Mutating a minibinder against a Sphingobacterium WG repeat-containing protein

The binder covers a surface made largely of beta strands, with a phenylalanine-rich stretch near the end of the target chain and a neighbouring patch of hydrophobic and charged side chains. The target is a WG repeat-containing protein from Sphingobacterium, possibly a single domain of it, and the binder has 64 residues. All structures and outcomes here are computed, and none is measured.

Target sequence: MGILDDNFHIICQPEYDHIGPFYDGRAWVIKGQKGGFVNSAFRLVIPIEYDCVEAYALGFTRVEKDGEAFYIDVHGKRIQPSDTEIAERRNAIERRNTGFFEFSS

Starting binder: SMLYFQAGGRMKPIRLEKYSQGEIERMIRKDLRDLLLYSEEEINEIVAQFRREFAEFRARVAAQ

Predicted complex (target, then binder):
């Protein structure tokens, strides 16, 4: 979705099925069964290859690929945060959700 | 057909044709437990919500 005219209905060509919120300059995007991340200019900076994505918090995020969960920084580099950093990130994650499920044909 | 499951900032796209309903429910429960944000009672309520919404979706598709 993007803006193409004065009505603010479209800003960008729709390339993604879903886009998450921006944190740490990154927003997850979904295309088909996979996710990746865009920057604030809506350019893909972390490839669409993950089975599960999360919003960034405290400079890193958790992703899943091929049954394995691991953490990546804002550049997509795999990292191993300390247990303390993981716990602090978890506490920063918003607990409330009202729209757990969306079905599409 | 797709299910987009999101909780605690996490987004998981699930292709419905790939899994049974029971398998999807187990995936939802595991993900919610791993987040450590929900009680078992809350997880049961969220899975019950999934069941209702999935039934509604299947009925809608069948009516087309």
């Amino acid at each position: 979705m993007g803006i193409l005219d004065d009505n603010f209905h479209i800003i960008c060509q729709p390339e993604y099925d879903h886009i998450g919120p921006f944190y740490d300059g990154r927003a997850w995007v979904i295309k088909g069964q996979k996710g990746g991340f865009v920057n604030s200019a809506f350019r893909l900076v972390i490839p669409i290859e993950y089975d599960c994505v999360e919003a960034y918090a405290l400079g890193f995020t958790r992703v899943e690929k091929d049954g394995e969960a691991f953490y990546i920084d804002v550049h997509g580099k795999r990292i191993q945060p300390s247990d303390t950093e993981i716990a602090e990130r978890r506490n920063a994650i918003e607990r409330r959700n009202t729209g757990f499920f969306e079905f599409s044909s | 057909s797709m299910l987009y499951f999101q909780a605690g900032g996490r987004m998981k796209p699930i292709r419905l044709e790939k899994y049974s309903q029971g398998e999807i429910e187990r995936m939802i429960r595991k993900d919610l437990r791993d987040l450590l944000l929900y009680s078992e009672e809350e997880i049961n309520e969220i899975v019950a919500q999934f069941r209702r919404e999935f039934a509604e979706f299947r009925a809608r598709v069948a009516a087309q």

The binder's first strand pairs through its backbone with target F100, E102 and S104, while its second pairs with target V53. Its two helices add side chains around target F100, F101 and F103. Each variant mutates the incumbent, the best binder so far, and is compared with it.

Variant 1. L3R, R10E and L37Q together rank far lower than the starting design. No reliable pose emerges, so the old contacts are the only guide. Binder L3 lies against target F101 and F103, where a buried charge would probably be costly. Binder R10 forms a salt bridge with target E54, which glutamate could repel, and binder L37 rests on target R95.

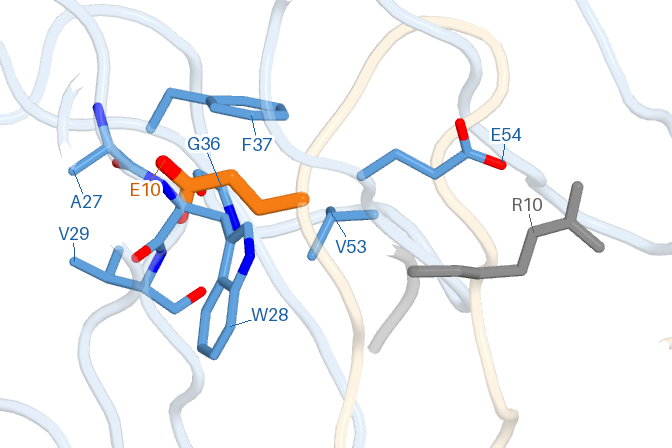
R10E overlaid on the earlier pose near target W28, V53 and E54, with the old side chain gray, the new one orange and target residues blue. In every panel, a dashed line is a polar contact in that particular model; the description keeps to bonds found in a majority of the models.

Variant 2. With M2A, Q6S and R10Y, the binder underperforms in silico, and its placement is uncertain. Binder M2 and Q6 pair with the target through backbone atoms, which the replacements retain. Alanine, however, offers less surface to target Q33, and tyrosine cannot form R10's salt bridge. Either loss may contribute.

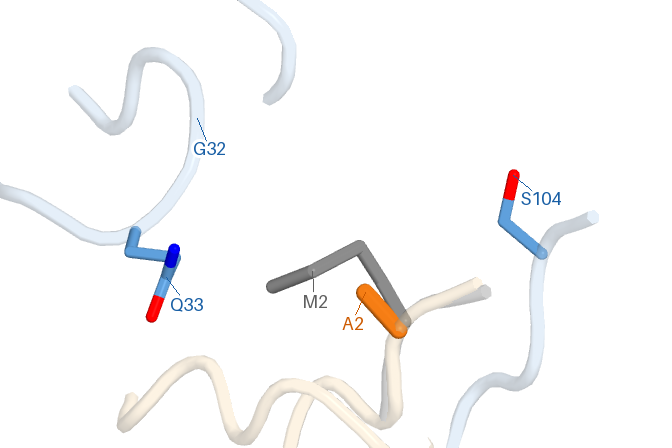
M2A overlaid on the earlier pose, beside target G32, Q33 and S104.

Variant 3. L16I with R60F ranks lower. The binder's loop residue 16 touches target F103 as leucine or isoleucine, and helix residue 60 has no consistent contact in either form. Elsewhere, binder K12 loses its salt bridge to target E64 and binder R10 leaves target C52, although other contacts appear. The mutated sites themselves offer no clear explanation.

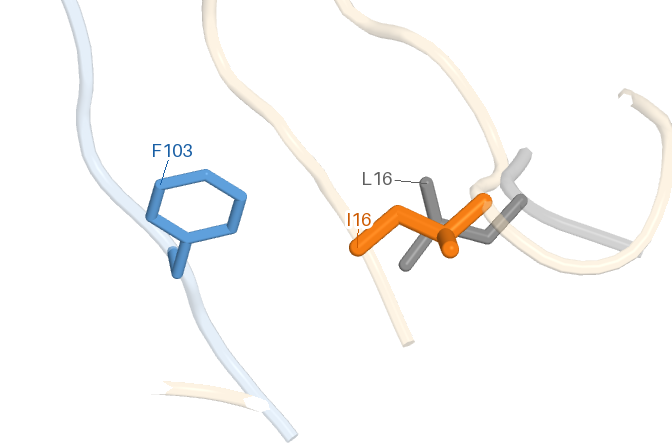
L16I beside target F103.

Variant 4. The combination M2E, A7Y and R15S underperforms the incumbent in silico. Binder M2 and R15 flank target Q33, and binder A7 sits against target F100. Tyrosine might crowd that phenylalanine, but with no dependable pose this remains a guess.

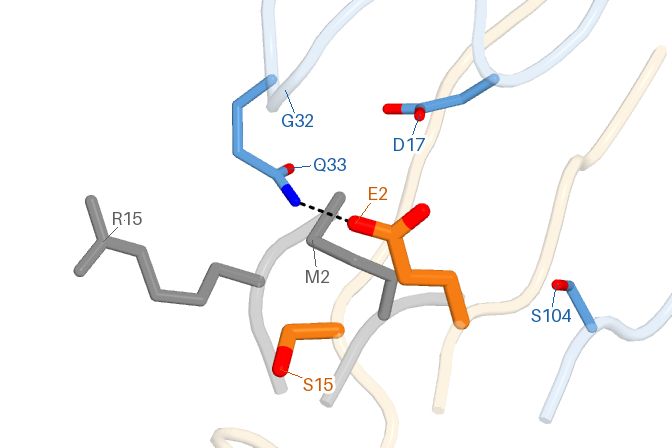
M2E and R15S with target D17, G32, Q33 and S104.

Variant 5. P13D and I28M send the design far down the ranking, and the complex cannot be modelled with confidence. Binder P13, in the second strand, lies on target I30 and Q33, where aspartate would bring charge to a nonpolar contact. Methionine would replace the compact, branched helix residue that meets target F101 with a more flexible one.

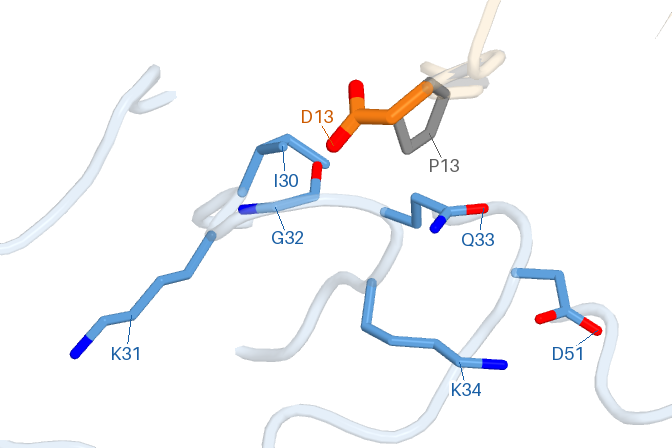
P13D overlaid on the earlier pose, among target I30, Q33, K34 and D51.

Variant 6. E53Q with F54Y outperforms the starting design in silico by a wide margin. Both sit in the binder's second helix and keep touching target F103, and Q53 also reaches target F101, which binder Q49 leaves. Binder M11 gains contact with target V53. A neutral amide plausibly suits these aromatic rings better than a carboxylate, though the tyrosine may share the credit. This pair is carried forward in the new incumbent.

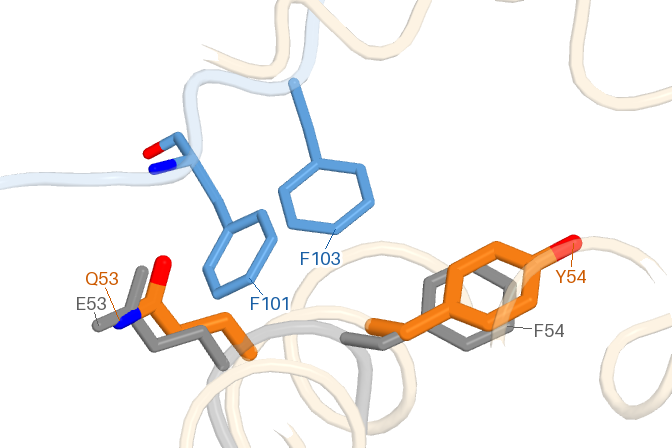
E53Q and F54Y beside target F101 and F103.

Variant 7. P13Y, L16F and L35Y rank far lower, with no trustworthy pose. Each adds an aromatic ring: at binder 13 over target I30, at binder 16 beside target F103, and at binder 35, which only grazes target R90. The first two sites may lack room for the extra bulk.

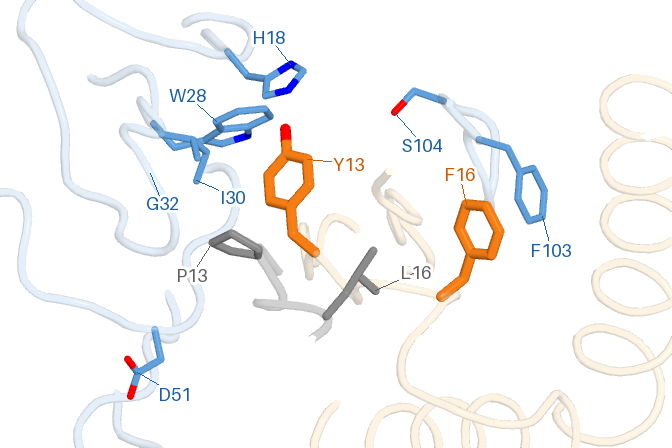
P13Y and L16F with target H18, W28, I30 and F103.

Variant 8. Combining K12Y and D34W gives a design that greatly underperforms in silico and has no well-defined position. Binder K12 lies against target C52 and forms a salt bridge with target E64, a pairing tyrosine cannot make. Binder D34, in the first helix, only brushes target R90, so its contacts say little about tryptophan there.

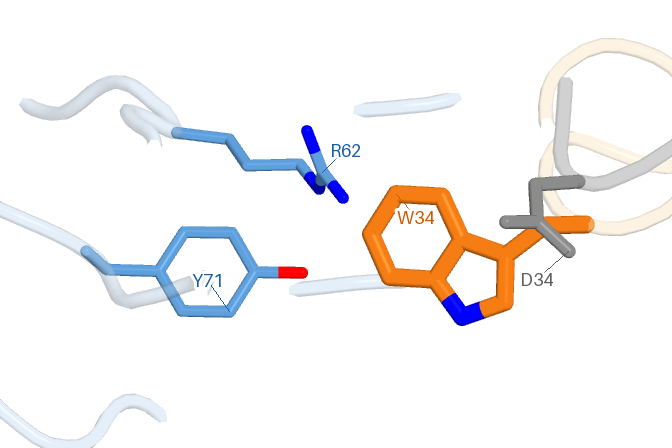
D34W overlaid on the earlier pose, near target R62 and Y71.

Variant 9. F5Y, A7G and L35E rank well below the incumbent, by a large margin. Binder F5 nestles against target F100 and F101, where an added hydroxyl might be buried without a partner. Glycine removes the methyl that binder A7 presents to target F100 and could loosen the strand, while position 35 is peripheral. The pose is too uncertain to test these ideas.

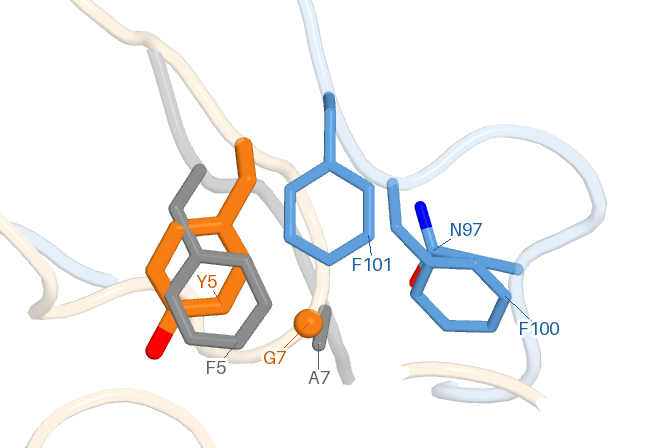
F5Y and A7G overlaid on the earlier pose, with target N97, F100 and F101.

Variant 10. L3M with Q53E underperforms heavily in silico. Methionine keeps leucine's contacts with target F101 and F103, but the restored glutamate touches only F103. Binder L37, Y38 and E42 also lose target R96, with E42 pairing with target R95 instead. The result fits a preference for neutral glutamine at binder 53, although L3M could also be responsible.

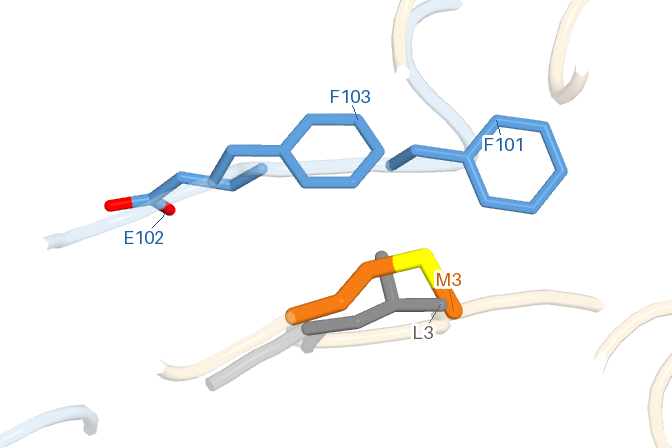
L3M beside target F101, E102 and F103.

Variant 11. M2Q, A7K and Y38S rank far lower and yield no credible pose. Binder Y38 is a loop residue resting on target R96 and F100, and serine is probably too short to cover them. Lysine at binder 7 would put a charge beside the same phenylalanine, while glutamine makes the contact with target Q33 more polar.

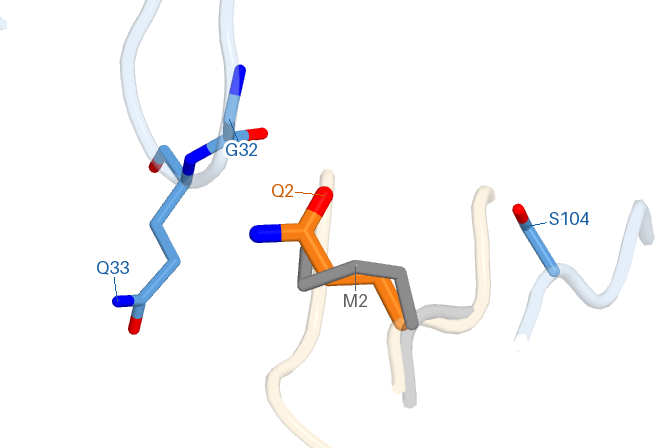
M2Q overlaid on the earlier pose, near target G32, Q33 and S104.

Variant 12. M2I and R15A outperform the incumbent in silico. Isoleucine keeps the backbone hydrogen bond to target S104 and touches target G32 as well as Q33, whereas alanine only skims Q33. Binder Y4 gains a hydrogen bond to the target G32 backbone and shifts its contact from target E102 to S104; binder Q6 gains a backbone hydrogen bond to target N97. The smaller residue 15 may let this edge settle. Both mutations enter the incumbent.

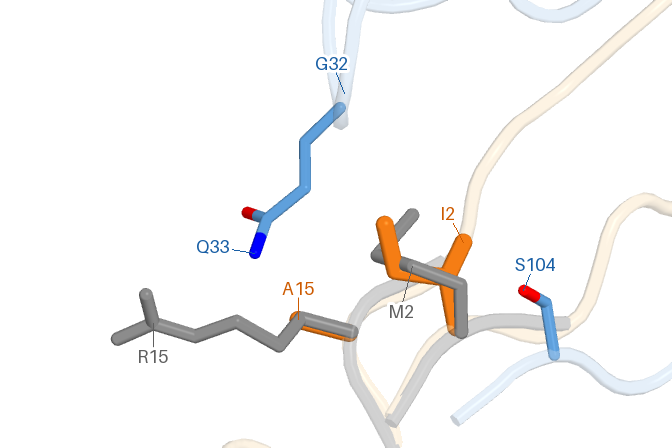
M2I and R15A with target G32, Q33 and S104.

Variant 13. The set I2M, K12R and Q49E ranks higher. Restoring methionine gives up the contacts with target G32, so these appear dispensable. Binder R12 keeps lysine's contact with target C52 and salt bridge to target E64, despite nearing the positive target R62. Helix residue 49 stays marginal. Binder K18 gains a hydrogen bond to target Q33, while binder Q53 loses one to the target F101 backbone. The contacts single out no cause, and all three mutations are carried forward.

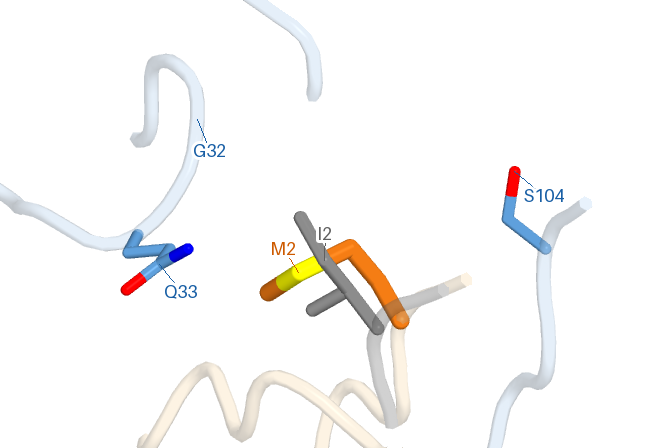
I2M beside target G32, Q33 and S104.

Variant 14. R12Y plus I46M falls far lower in rank, and the pose becomes unreliable. As in variant 8, tyrosine removes the positive charge facing target E64, which suggests that charge matters. Binder I46, in the second helix, lies against target F100 and F101, however, and methionine may fit there less well.

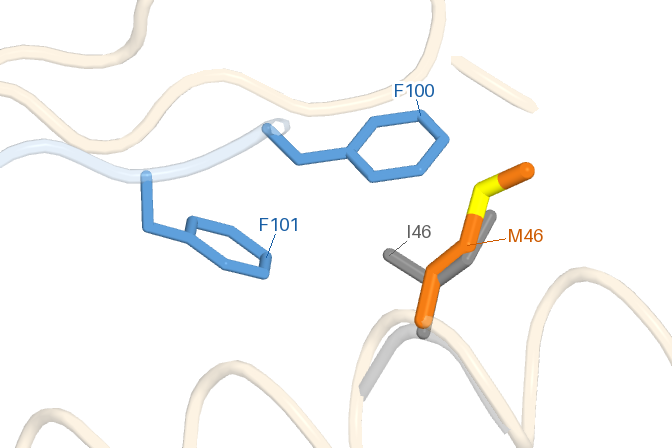
I46M overlaid on the earlier pose, next to target F100 and F101.

Variant 15. R10L with A15S ranks about level with the incumbent, which is retained. Leucine keeps contact with target C52 and E54, losing both the salt bridge to E54 and the nearby like charge of target R62. Those effects may offset each other. Serine only grazes target Q33. Elsewhere, hydrogen bonds to target N97 disappear, while binder Q6 bonds to target R96 and binder D34 pairs with target R62.

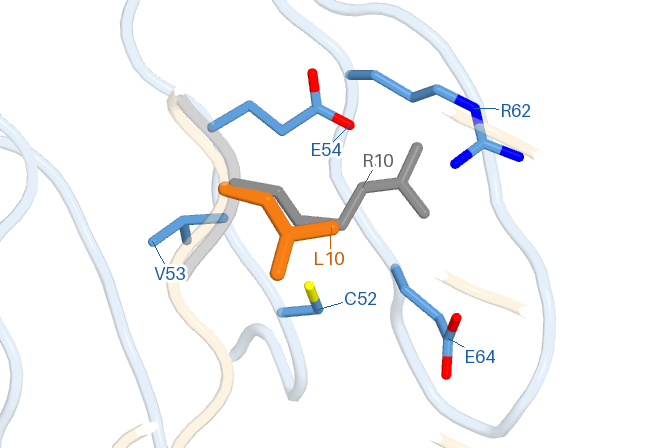
R10L among target C52, V53, E54, R62 and E64.

Variant 16. F5L, A15N and F57V underperform in silico by a large margin. Binder L5 still meets target F101 but no longer F100, and binder V57 keeps target F103 while losing S104 and S105. Asparagine preserves the contact with target Q33. Although binder L32 now touches target F100, the smaller side chains probably cover the aromatic stretch less well.

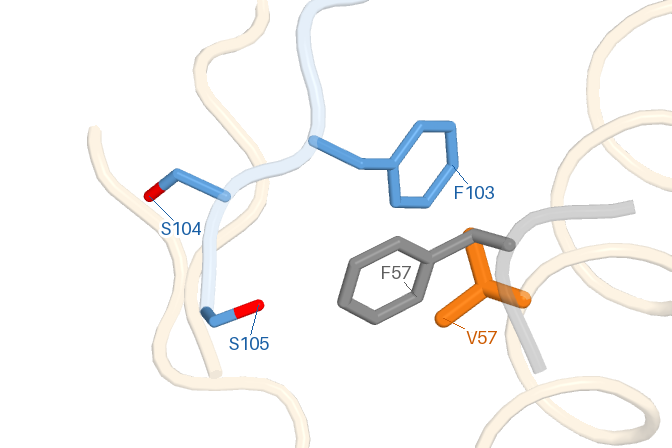
F57V with target F103, S104 and S105.

Variant 17. M11L and R12L leave the design ranked far lower, without a convincing pose. Binder M11 reaches target W28, I30 and V53, and branched leucine may not follow the same path. Leucine at binder 12 cannot pair with target E64, making this another poor result without a positive charge there.

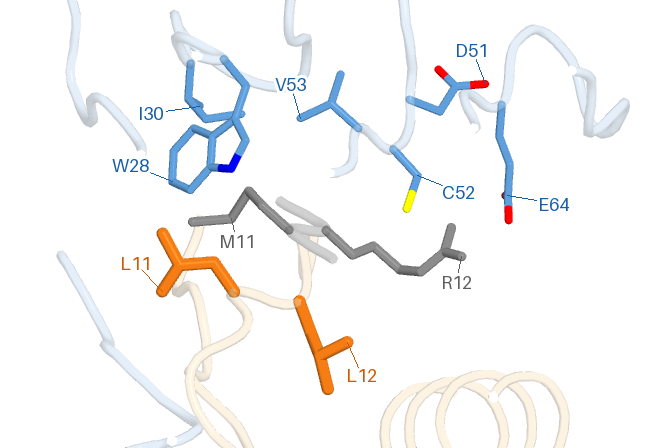
M11L and R12L overlaid on the earlier pose, with target W28, I30, C52, V53 and E64.

Variant 18. The mutations R10V, P13I and F57K greatly underperform in silico, and no firm placement is found. Valine drops the salt bridge to target E54, though variant 15 suggests that loss can be tolerated. Likelier causes are replacing the proline over target I30 and exchanging the ring against target F103 for a charged chain.

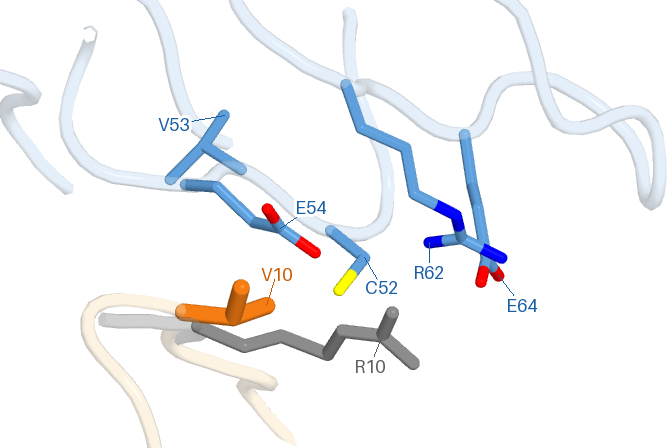
R10V overlaid on the earlier pose, near target C52, E54 and R62.

Variant 19. R10F with P13Q ranks far lower. Phenylalanine only brushes target V53, losing arginine's contacts with target C52, E54 and R62. Glutamine leaves target I30 and Q33 and just reaches H18. Binder M2, Y4 and Q6 also lose contacts, suggesting that a disturbance in the second strand spreads to the first.

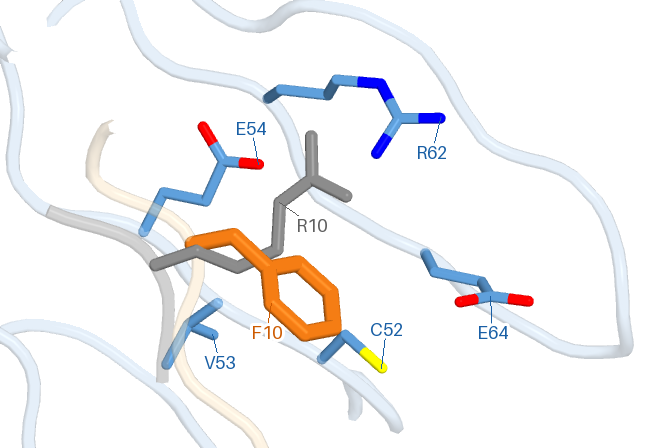
R10F with target C52, V53, E54, R62 and E64.

The best design overall is variant 13, which carries K12R, R15A, Q49E, E53Q and F54Y relative to the start. It ranks far higher than the starting binder, and its interface is predicted with confidence.

Final binder: SMLYFQAGGRMRPIALEKYSQGEIERMIRKDLRDLLLYSEEEINEIVAEFRRQYAEFRARVAAQ

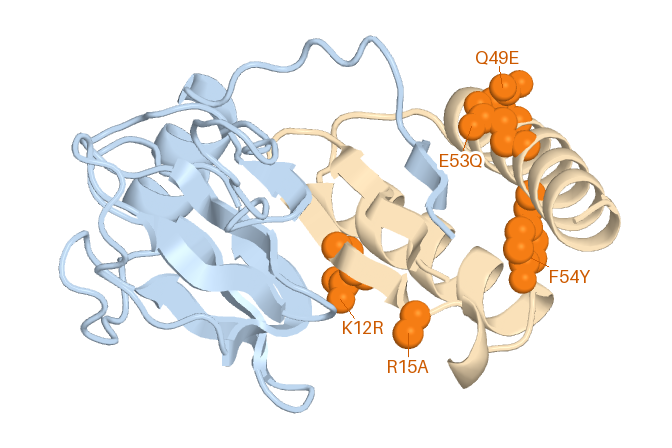
The final complex, with the target pale blue, the binder pale orange and side chains that differ from the start as orange spheres.

The predictions favor a binder whose strands pair with the target backbone at F100, E102, S104 and V53, and whose hydrophobic side chains enclose target F100, F101 and F103. Binder L3, F5, A7, L16, I28, Y38, I46, F50 and F57 supply that cover, joined by neutral Q53 and aromatic Y54. Binder Y4, M11 and P13 cover the patch around target W28 and I30. Lysine or arginine at binder 12 suits target E64. The edges allow more choice: methionine or isoleucine at binder 2, arginine or leucine at 10, and a small residue at 15.

Because mutations were always made in groups, these preferences are inferences. The predictions argue against adding charge beside the target's phenylalanines, shrinking the binder's aromatic side chains there, removing the positive charge at binder 12, or replacing P13.